Target, a ParE-like toxin domain-containing protein from a Poribacteria bacterium: MNNSQFEHIRNQKFITLLRKLPTHIQRRAAKQFQILQDHPLYPSLHFKKVSGLWSLRITDDYRALGYEENGTIIWFWIGKHDEYERRI

Starting binder, a 122-residue nanobody: QVQLVESGGGSVQPGESLRLSCQASGRIYRTVFTAWYRQAPGKQRELVARILGNGGIIYGDSAWGRFTISRDNTRNTVYLQMTSLNVEDTAVYYCNGLFLLNSSRSDVDDYWGRGTQVTVSS

Here is the predicted structure of the unmutated complex.
């Protein structure tokens, strides 16, 4: 299995959480997801499996979490690094 | 809406065992995972164990070798069997789950129980 073969979906909960974040984080998230789709092994993404979930770095202070189902990663959470650490 | 209710906590002496239960209720189309976390006084919440919908299991560092997570799908219940308990296991134990609420992949949400206290003291 390799990280470059996934379909990526951001669900409604993810979008709701994202819209509560500062505008510059929203823009960075959009860029990181574009890079993820085009170049999933790009090092700054830190795209990896942690504790049974998929993890993506948005910035030093923000992370996203997704779960894998049938070749798709469904991103359901985005938030600050402190809360991310309490979820993994 | 989904509710997670933990039970089975209590006070025990070092070396004893406890089994925690987490029962899920509400409209659940599919369980993505159920997990146990704990938070000791003055510490951050940490993963104890997670069981995935496909049966895969992940144990946190504190649980390896002493705790076992399992699931009974007929009762919508996930268990944490804890053995060889010591004082450092004193914490509130929380159930957490990620559930798909209908056949749409966009309708998934995570839920937390209110926790159950485990106290290990001599």

The site lay on the target's strands (including Leu53, Tyr67, Ile74 and Phe76), the loop residues Asn11, Ser51 and Gly52, and helical stretches around Lys13 and Arg87. Residues were numbered sequentially along each chain, without an antibody scheme, and every substitution was in the binder. All structures and outcomes were computed, and none was tested by experiment. The starting nanobody, which the calculation could not place reliably on the target, was the first working design.

Ser106→Asp, in CDR3, left predicted affinity about where it was. The aspartate only grazed the target's Asn11 and Gln12, apparently too little to anchor the loop, and it was not kept.

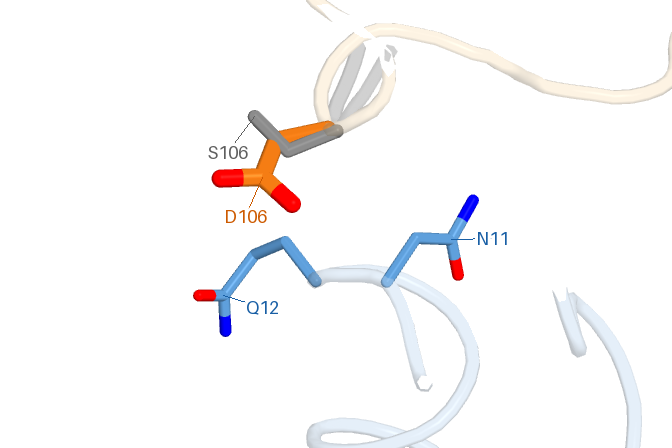
Ser106→Asp near target Asn11 and Gln12, with the old side chain gray, the new one orange and target residues blue. Each close-up shows one of several predicted models, with close polar atoms joined by dashes; the text counts only contacts that most of the models share.

Val108→Ser, also in CDR3, increased predicted affinity greatly. The valine had offered no reliable pose for comparison. The serine hydrogen-bonded to the target's Asn11 and Tyr67, made a further bond to Asn11 through its backbone, and rested against Tyr67. A small hydroxyl side chain seemed to suit these polar partners, which valine's methyl groups could not satisfy. This mutant became the working design.

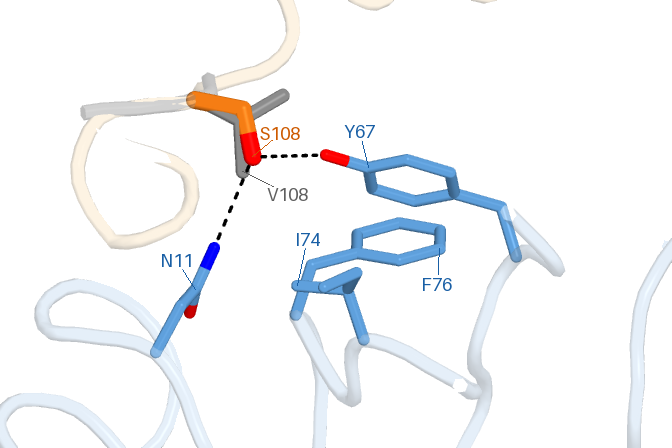
Val108→Ser with target Asn11, Tyr67, Ile74 and Phe76.

Ser106→Gly + Ser108→Asn scored far below the working design. Gly106 preserved the main-chain hydrogen bond with target Gln12. Asn108 still bonded to target Asn11 and Tyr67, but lost the backbone bond to Asn11 and the packing on Tyr67. Either a poorer fit of the larger amide or the flexibility of glycine could have been responsible.

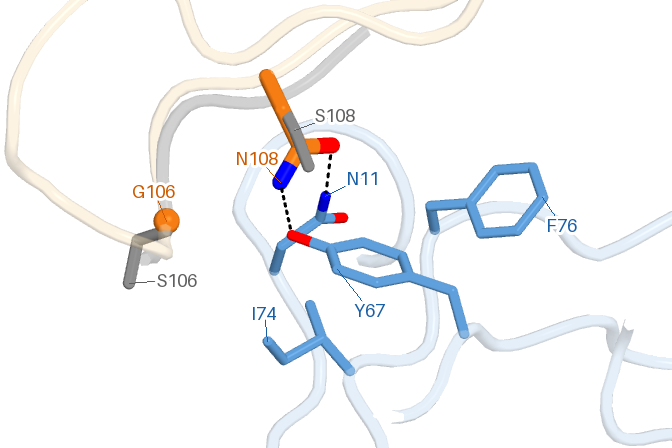
Ser108→Asn and Ser106→Gly with target Asn11, Tyr67, Ile74 and Phe76.

Arg50→Lys + Asp110→Glu was strongly disfavored by the calculation. In CDR2, Arg50 had hydrogen-bonded to the backbones of target Ser51 and Arg87 while lying against Leu53; lysine, lacking the broad guanidinium group, held only Ser51. In CDR3, Asp110 had formed salt bridges with target Lys13 and Arg87, and glutamate retained only the latter. The binder's Phe33, Gln44 and Ile58 also lost packing contacts, suggesting a wider disturbance.

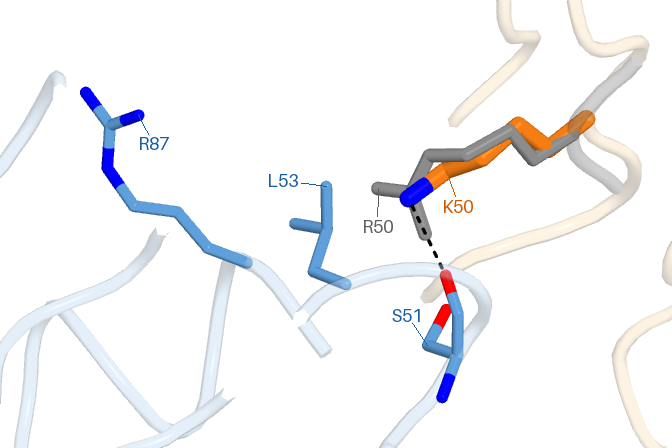
Arg50→Lys with target Ser51, Leu53 and Arg87.

Ser106→Asn + Asp110→Glu was predicted to be helpful. Asn106 kept serine's main-chain bond with target Gln12, added a side-chain bond to that residue's backbone, and packed against Asn11 and Gln12. Glu110 again gave up target Lys13 and kept Arg87. The new contacts pointed to the asparagine, although neither substitution was tested alone. Since Glu110 was tolerated here, Lys50 became the likelier cause of the previous loss. Both substitutions joined Ser108 in the working design.

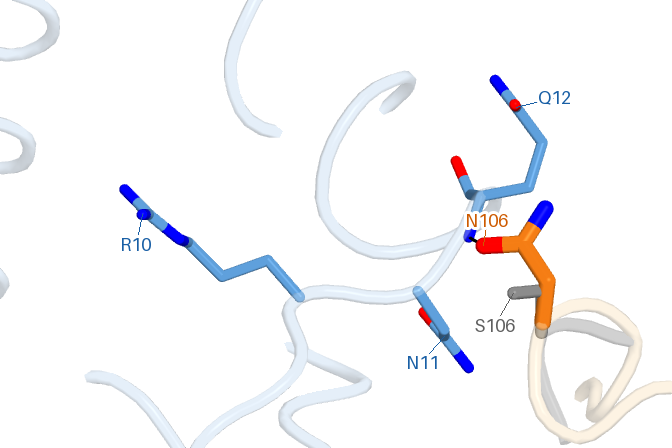
Ser106→Asn with target Arg10, Asn11 and Gln12.

Ile57→Lys, in CDR2, was predicted to be harmless but brought no gain. Neither side chain made lasting contact with the target, so the added charge presumably had nothing to act on. The working design was unchanged.

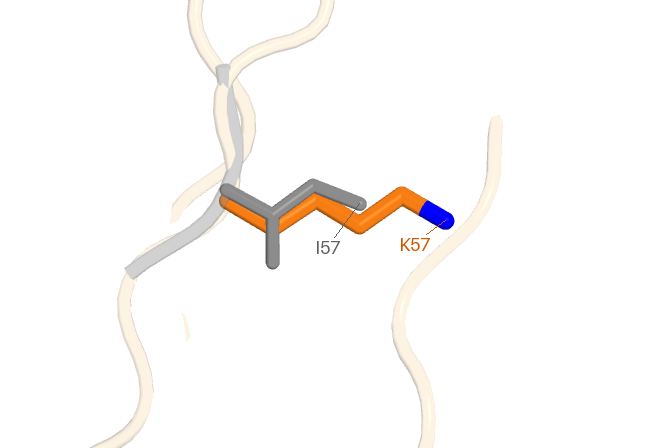
Ile57→Lys, with no target residue close enough to be drawn.

Ile58→Gln, the next position along, decreased predicted affinity sharply. Glutamine lay against target Ser51 and Gly52 just as isoleucine had, so the local contacts did not explain the drop. Farther away, the binder's framework Arg45 lost its hydrogen bond to the backbone of target Arg86. One possibility was that covering a polar amide without giving it a bonding partner was costly.

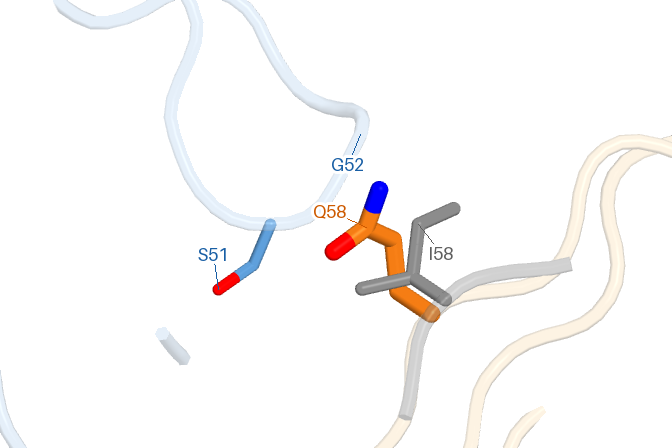
Ile58→Gln with target Ser51 and Gly52.

Leu52→Ser + Asp109→Glu was predicted to be very harmful. Leu52, in CDR2, had only brushed target Gly52, and serine made no lasting contact. In CDR3, Asp109 had formed a salt bridge with target Lys13, which the longer glutamate scarcely touched. Binder Ile58 also slipped off target Gly52, and binder Ser108 off Tyr67. The broken bridge was a plausible cause, especially as position 110 no longer reached Lys13, but the serine could not be excluded.

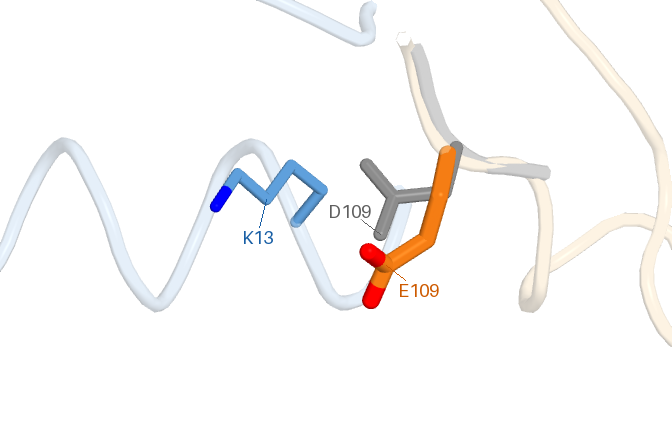
Asp109→Glu with target Lys13.

Ile58→Val + Arg105→Tyr scored level with the working design. Valine stayed against target Ser51 but fell short of Gly52. In CDR3, Arg105 had hydrogen-bonded to target Thr72 and packed on Ile74; tyrosine dropped the bond and lay against Glu69 and Ile74. Ring packing may have made up for the lost polar contact. Neither substitution was retained.

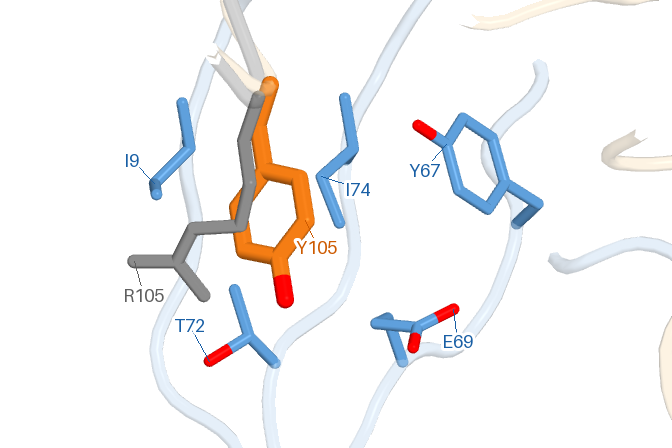
Arg105→Tyr with target Ile9, Tyr67, Glu69, Thr72 and Ile74.

Ser108→Thr decreased predicted affinity. Threonine still hydrogen-bonded to target Asn11 and packed on Tyr67, but the bond to Tyr67 and the backbone bond to Asn11 were gone. Having a hydroxyl was evidently not sufficient. The extra methyl group probably forced a less suitable orientation, consistent with the poor showing of the similarly branched valine at the start.

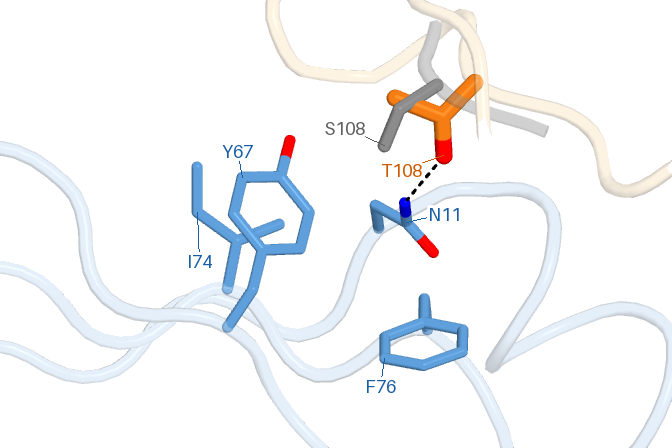
Ser108→Thr with target Asn11, Tyr67, Ile74 and Phe76.

Ile58→Val, this time alone, was neither favored nor disfavored by the calculation. Valine again touched target Ser51 and missed Gly52, so that contact appeared dispensable. The result also implied that Tyr105 had been roughly neutral in the earlier pair. Ile58 stayed in the working design.

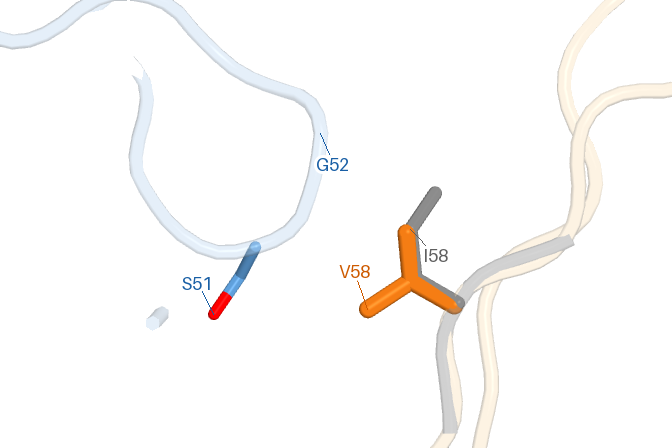
Ile58→Val with target Ser51 and Gly52.

Leu52→Phe + Arg105→Tyr made little difference to predicted affinity. Phenylalanine packed against target Gly52 and Leu53, where leucine had hardly reached, and Tyr105 again traded the bond to target Thr72 for contact with Glu69. There was room for an aromatic ring at binder position 52, but the added packing earned nothing apparent, and the pair was set aside.

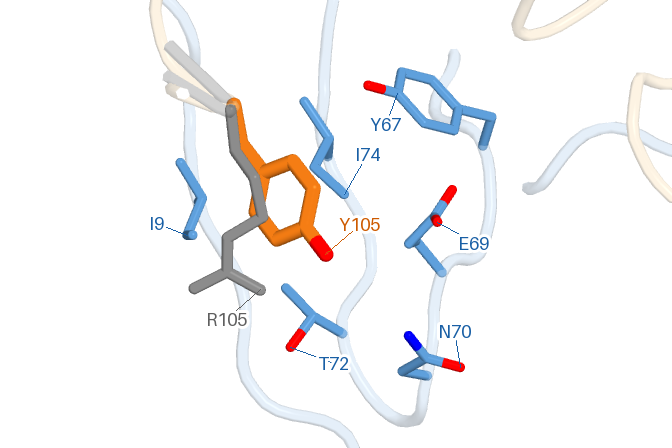
Arg105→Tyr with target Ile9, Tyr67, Glu69, Asn70, Thr72 and Ile74.

Arg30→Ser + Arg105→Tyr scored about the same as the working design. Serine removed the salt bridge from CDR1 to target Glu69, while Tyr105 lay against Glu69 and Ile74 as before. Binder Asn106 also lost its packing on target Asn11. The Arg30 bridge therefore seemed expendable, at least with tyrosine covering its partner. Both arginines were kept.

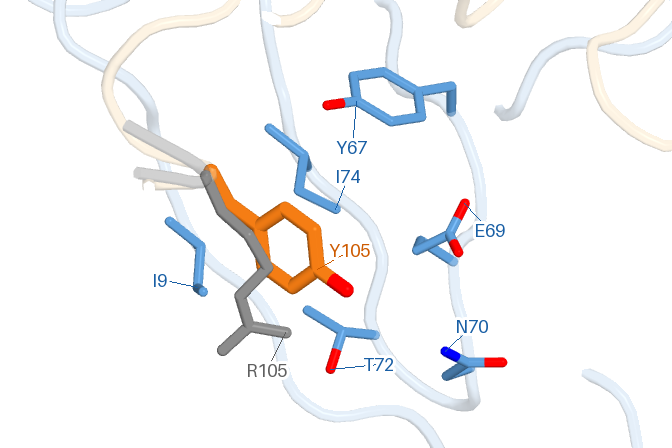
Arg105→Tyr with target Ile9, Tyr67, Glu69, Asn70, Thr72 and Ile74.

Arg50→Leu + Ser108→Gly fell far below the working design in the calculation, and the complex no longer had a reliable pose. Leucine could not supply arginine's hydrogen bonds to the backbones of target Ser51 and Arg87, and glycine had no hydroxyl for Asn11 and Tyr67. With both anchors removed together, their separate costs were unknown.

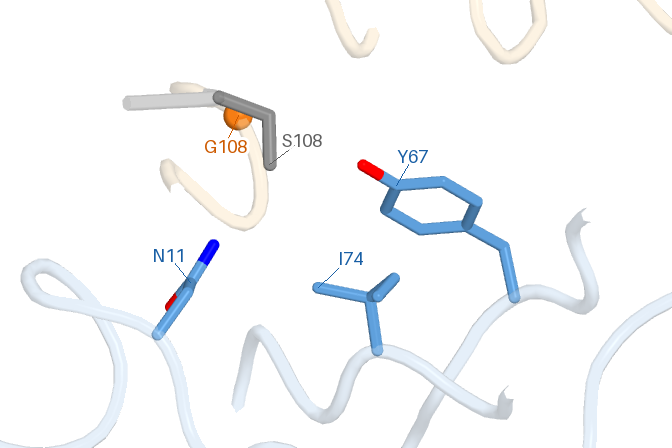
Ser108→Gly, laid onto the earlier design's pose, with target Asn11, Tyr67 and Ile74.

Ile58→Asn was predicted to be harmful. Asparagine touched target Ser51 and lost Gly52, the same pattern as the tolerated valine, so contacts alone did not account for it. Taken with glutamine, the result suggested that this position preferred a branched hydrophobic side chain to an amide, whether for covering the target loop or for supporting the binder's own strand.

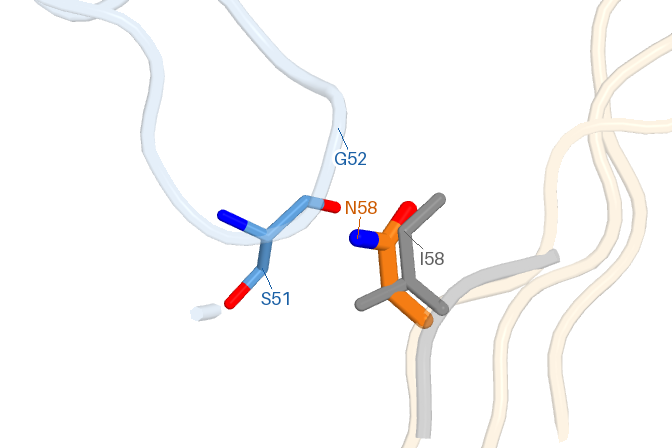
Ile58→Asn with target Ser51 and Gly52.

Leu52→Arg + Asn106→Gly produced a large decrease in predicted affinity. Arg52 gained a hydrogen bond to the backbone of target Glu68 but brought its positive charge close to target Lys49. Gly106 kept only the main-chain bond with target Gln12, losing asparagine's packing and side-chain bond. Binder Ile58 and Ser108 came away from target Gly52 and Tyr67, respectively. Repulsion and a looser CDR3 could each have contributed.

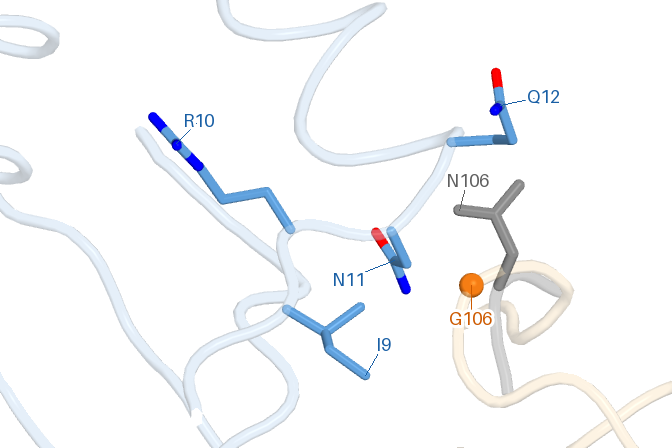
Asn106→Gly with target Ile9, Arg10, Asn11 and Gln12.

Val32→Phe + Phe33→Met, in CDR1, was predicted to be harmless, with no real advantage. Valine had touched only target Tyr67; Phe32 added packing on Glu69 and Ile74 and a backbone bond to Tyr67. Met33 kept phenylalanine's contacts with target Leu53 and Phe76 and also reached Tyr67. Binder Leu52 and Gly53 gained contacts with Tyr67, and Arg105 formed a salt bridge to target Glu7. However, binder Arg45 lost its bond to target Arg86, and Asn106 loosened its hold on Asn11 and Gln12. Gains and losses appeared to cancel, and the pair was not adopted.

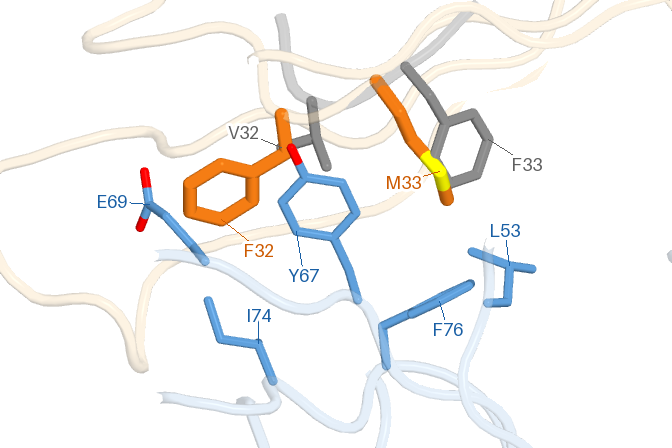
Phe33→Met and Val32→Phe with target Leu53, Tyr67, Glu69, Ile74 and Phe76.

Leu52→Lys + Ser108→Asn was heavily disfavored by the calculation. Lysine, like arginine, sat near the positive charge of target Lys49. Asn108 again kept its side-chain bonds to target Asn11 and Tyr67 while losing the backbone bond and the packing. Binder Ile58 also lost its packing on target Gly52, and Asn106 its packing on Gln12. Each substitution repeated a feature of an earlier low-scoring mutant, so neither could be singled out.

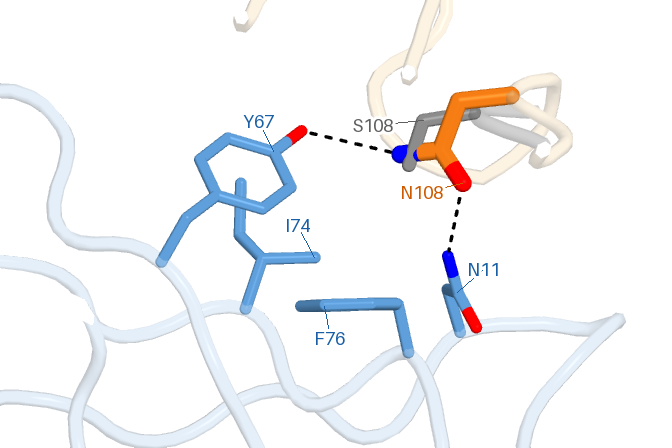
Ser108→Asn with target Asn11, Tyr67, Ile74 and Phe76.

The best design overall carried Ser106→Asn + Val108→Ser + Asp110→Glu. It scored far above the starting nanobody and had a confidently predicted interface.

Final sequence: QVQLVESGGGSVQPGESLRLSCQASGRIYRTVFTAWYRQAPGKQRELVARILGNGGIIYGDSAWGRFTISRDNTRNTVYLQMTSLNVEDTAVYYCNGLFLLNSSRNDSDEYWGRGTQVTVSS

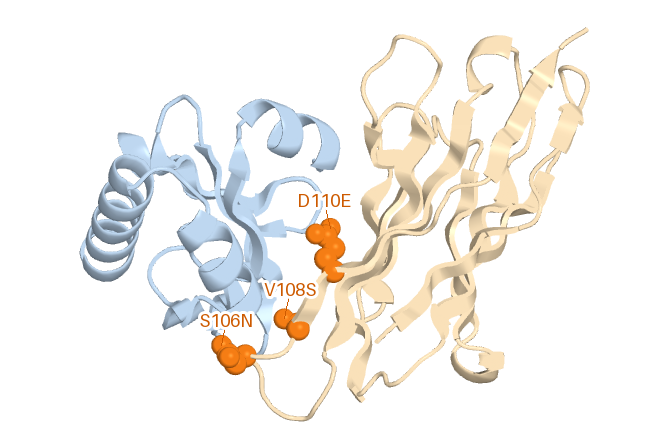
The final complex, target pale blue and binder pale orange, with side chains that differ from the start as orange spheres.

For this target, the predictions favored a precise polar fit in CDR3. The clearest requirement was serine at binder position 108, bonding to target Asn11 and Tyr67. Beside it, the best design had Asn106 against target Asn11 and Gln12, Asp109 paired with Lys13, and Glu110 paired with Arg87. In CDR2, the calculation favored Arg50, spanning the target's Ser51 and Arg87 backbones, and isoleucine or valine at 58. Binder Val32, Phe33 and Leu98 covered the target's Leu53, Tyr67 and Phe76 patch, while framework Tyr37, Gln44, Arg45 and Leu47 met its C-terminal end. Binder positions 30, 57 and 105 tolerated the changes tried, and extra aromatic packing at 32 or 52 brought no predicted gain.

The predictions argued directly against a branched side chain at 108 and amides at 58. On weaker evidence from paired substitutions, they also discouraged replacing Arg50, lengthening Asp109, using glycine at 106, using glycine or asparagine at 108, and putting serine at 52 or a positive charge there, near the target's Lys49.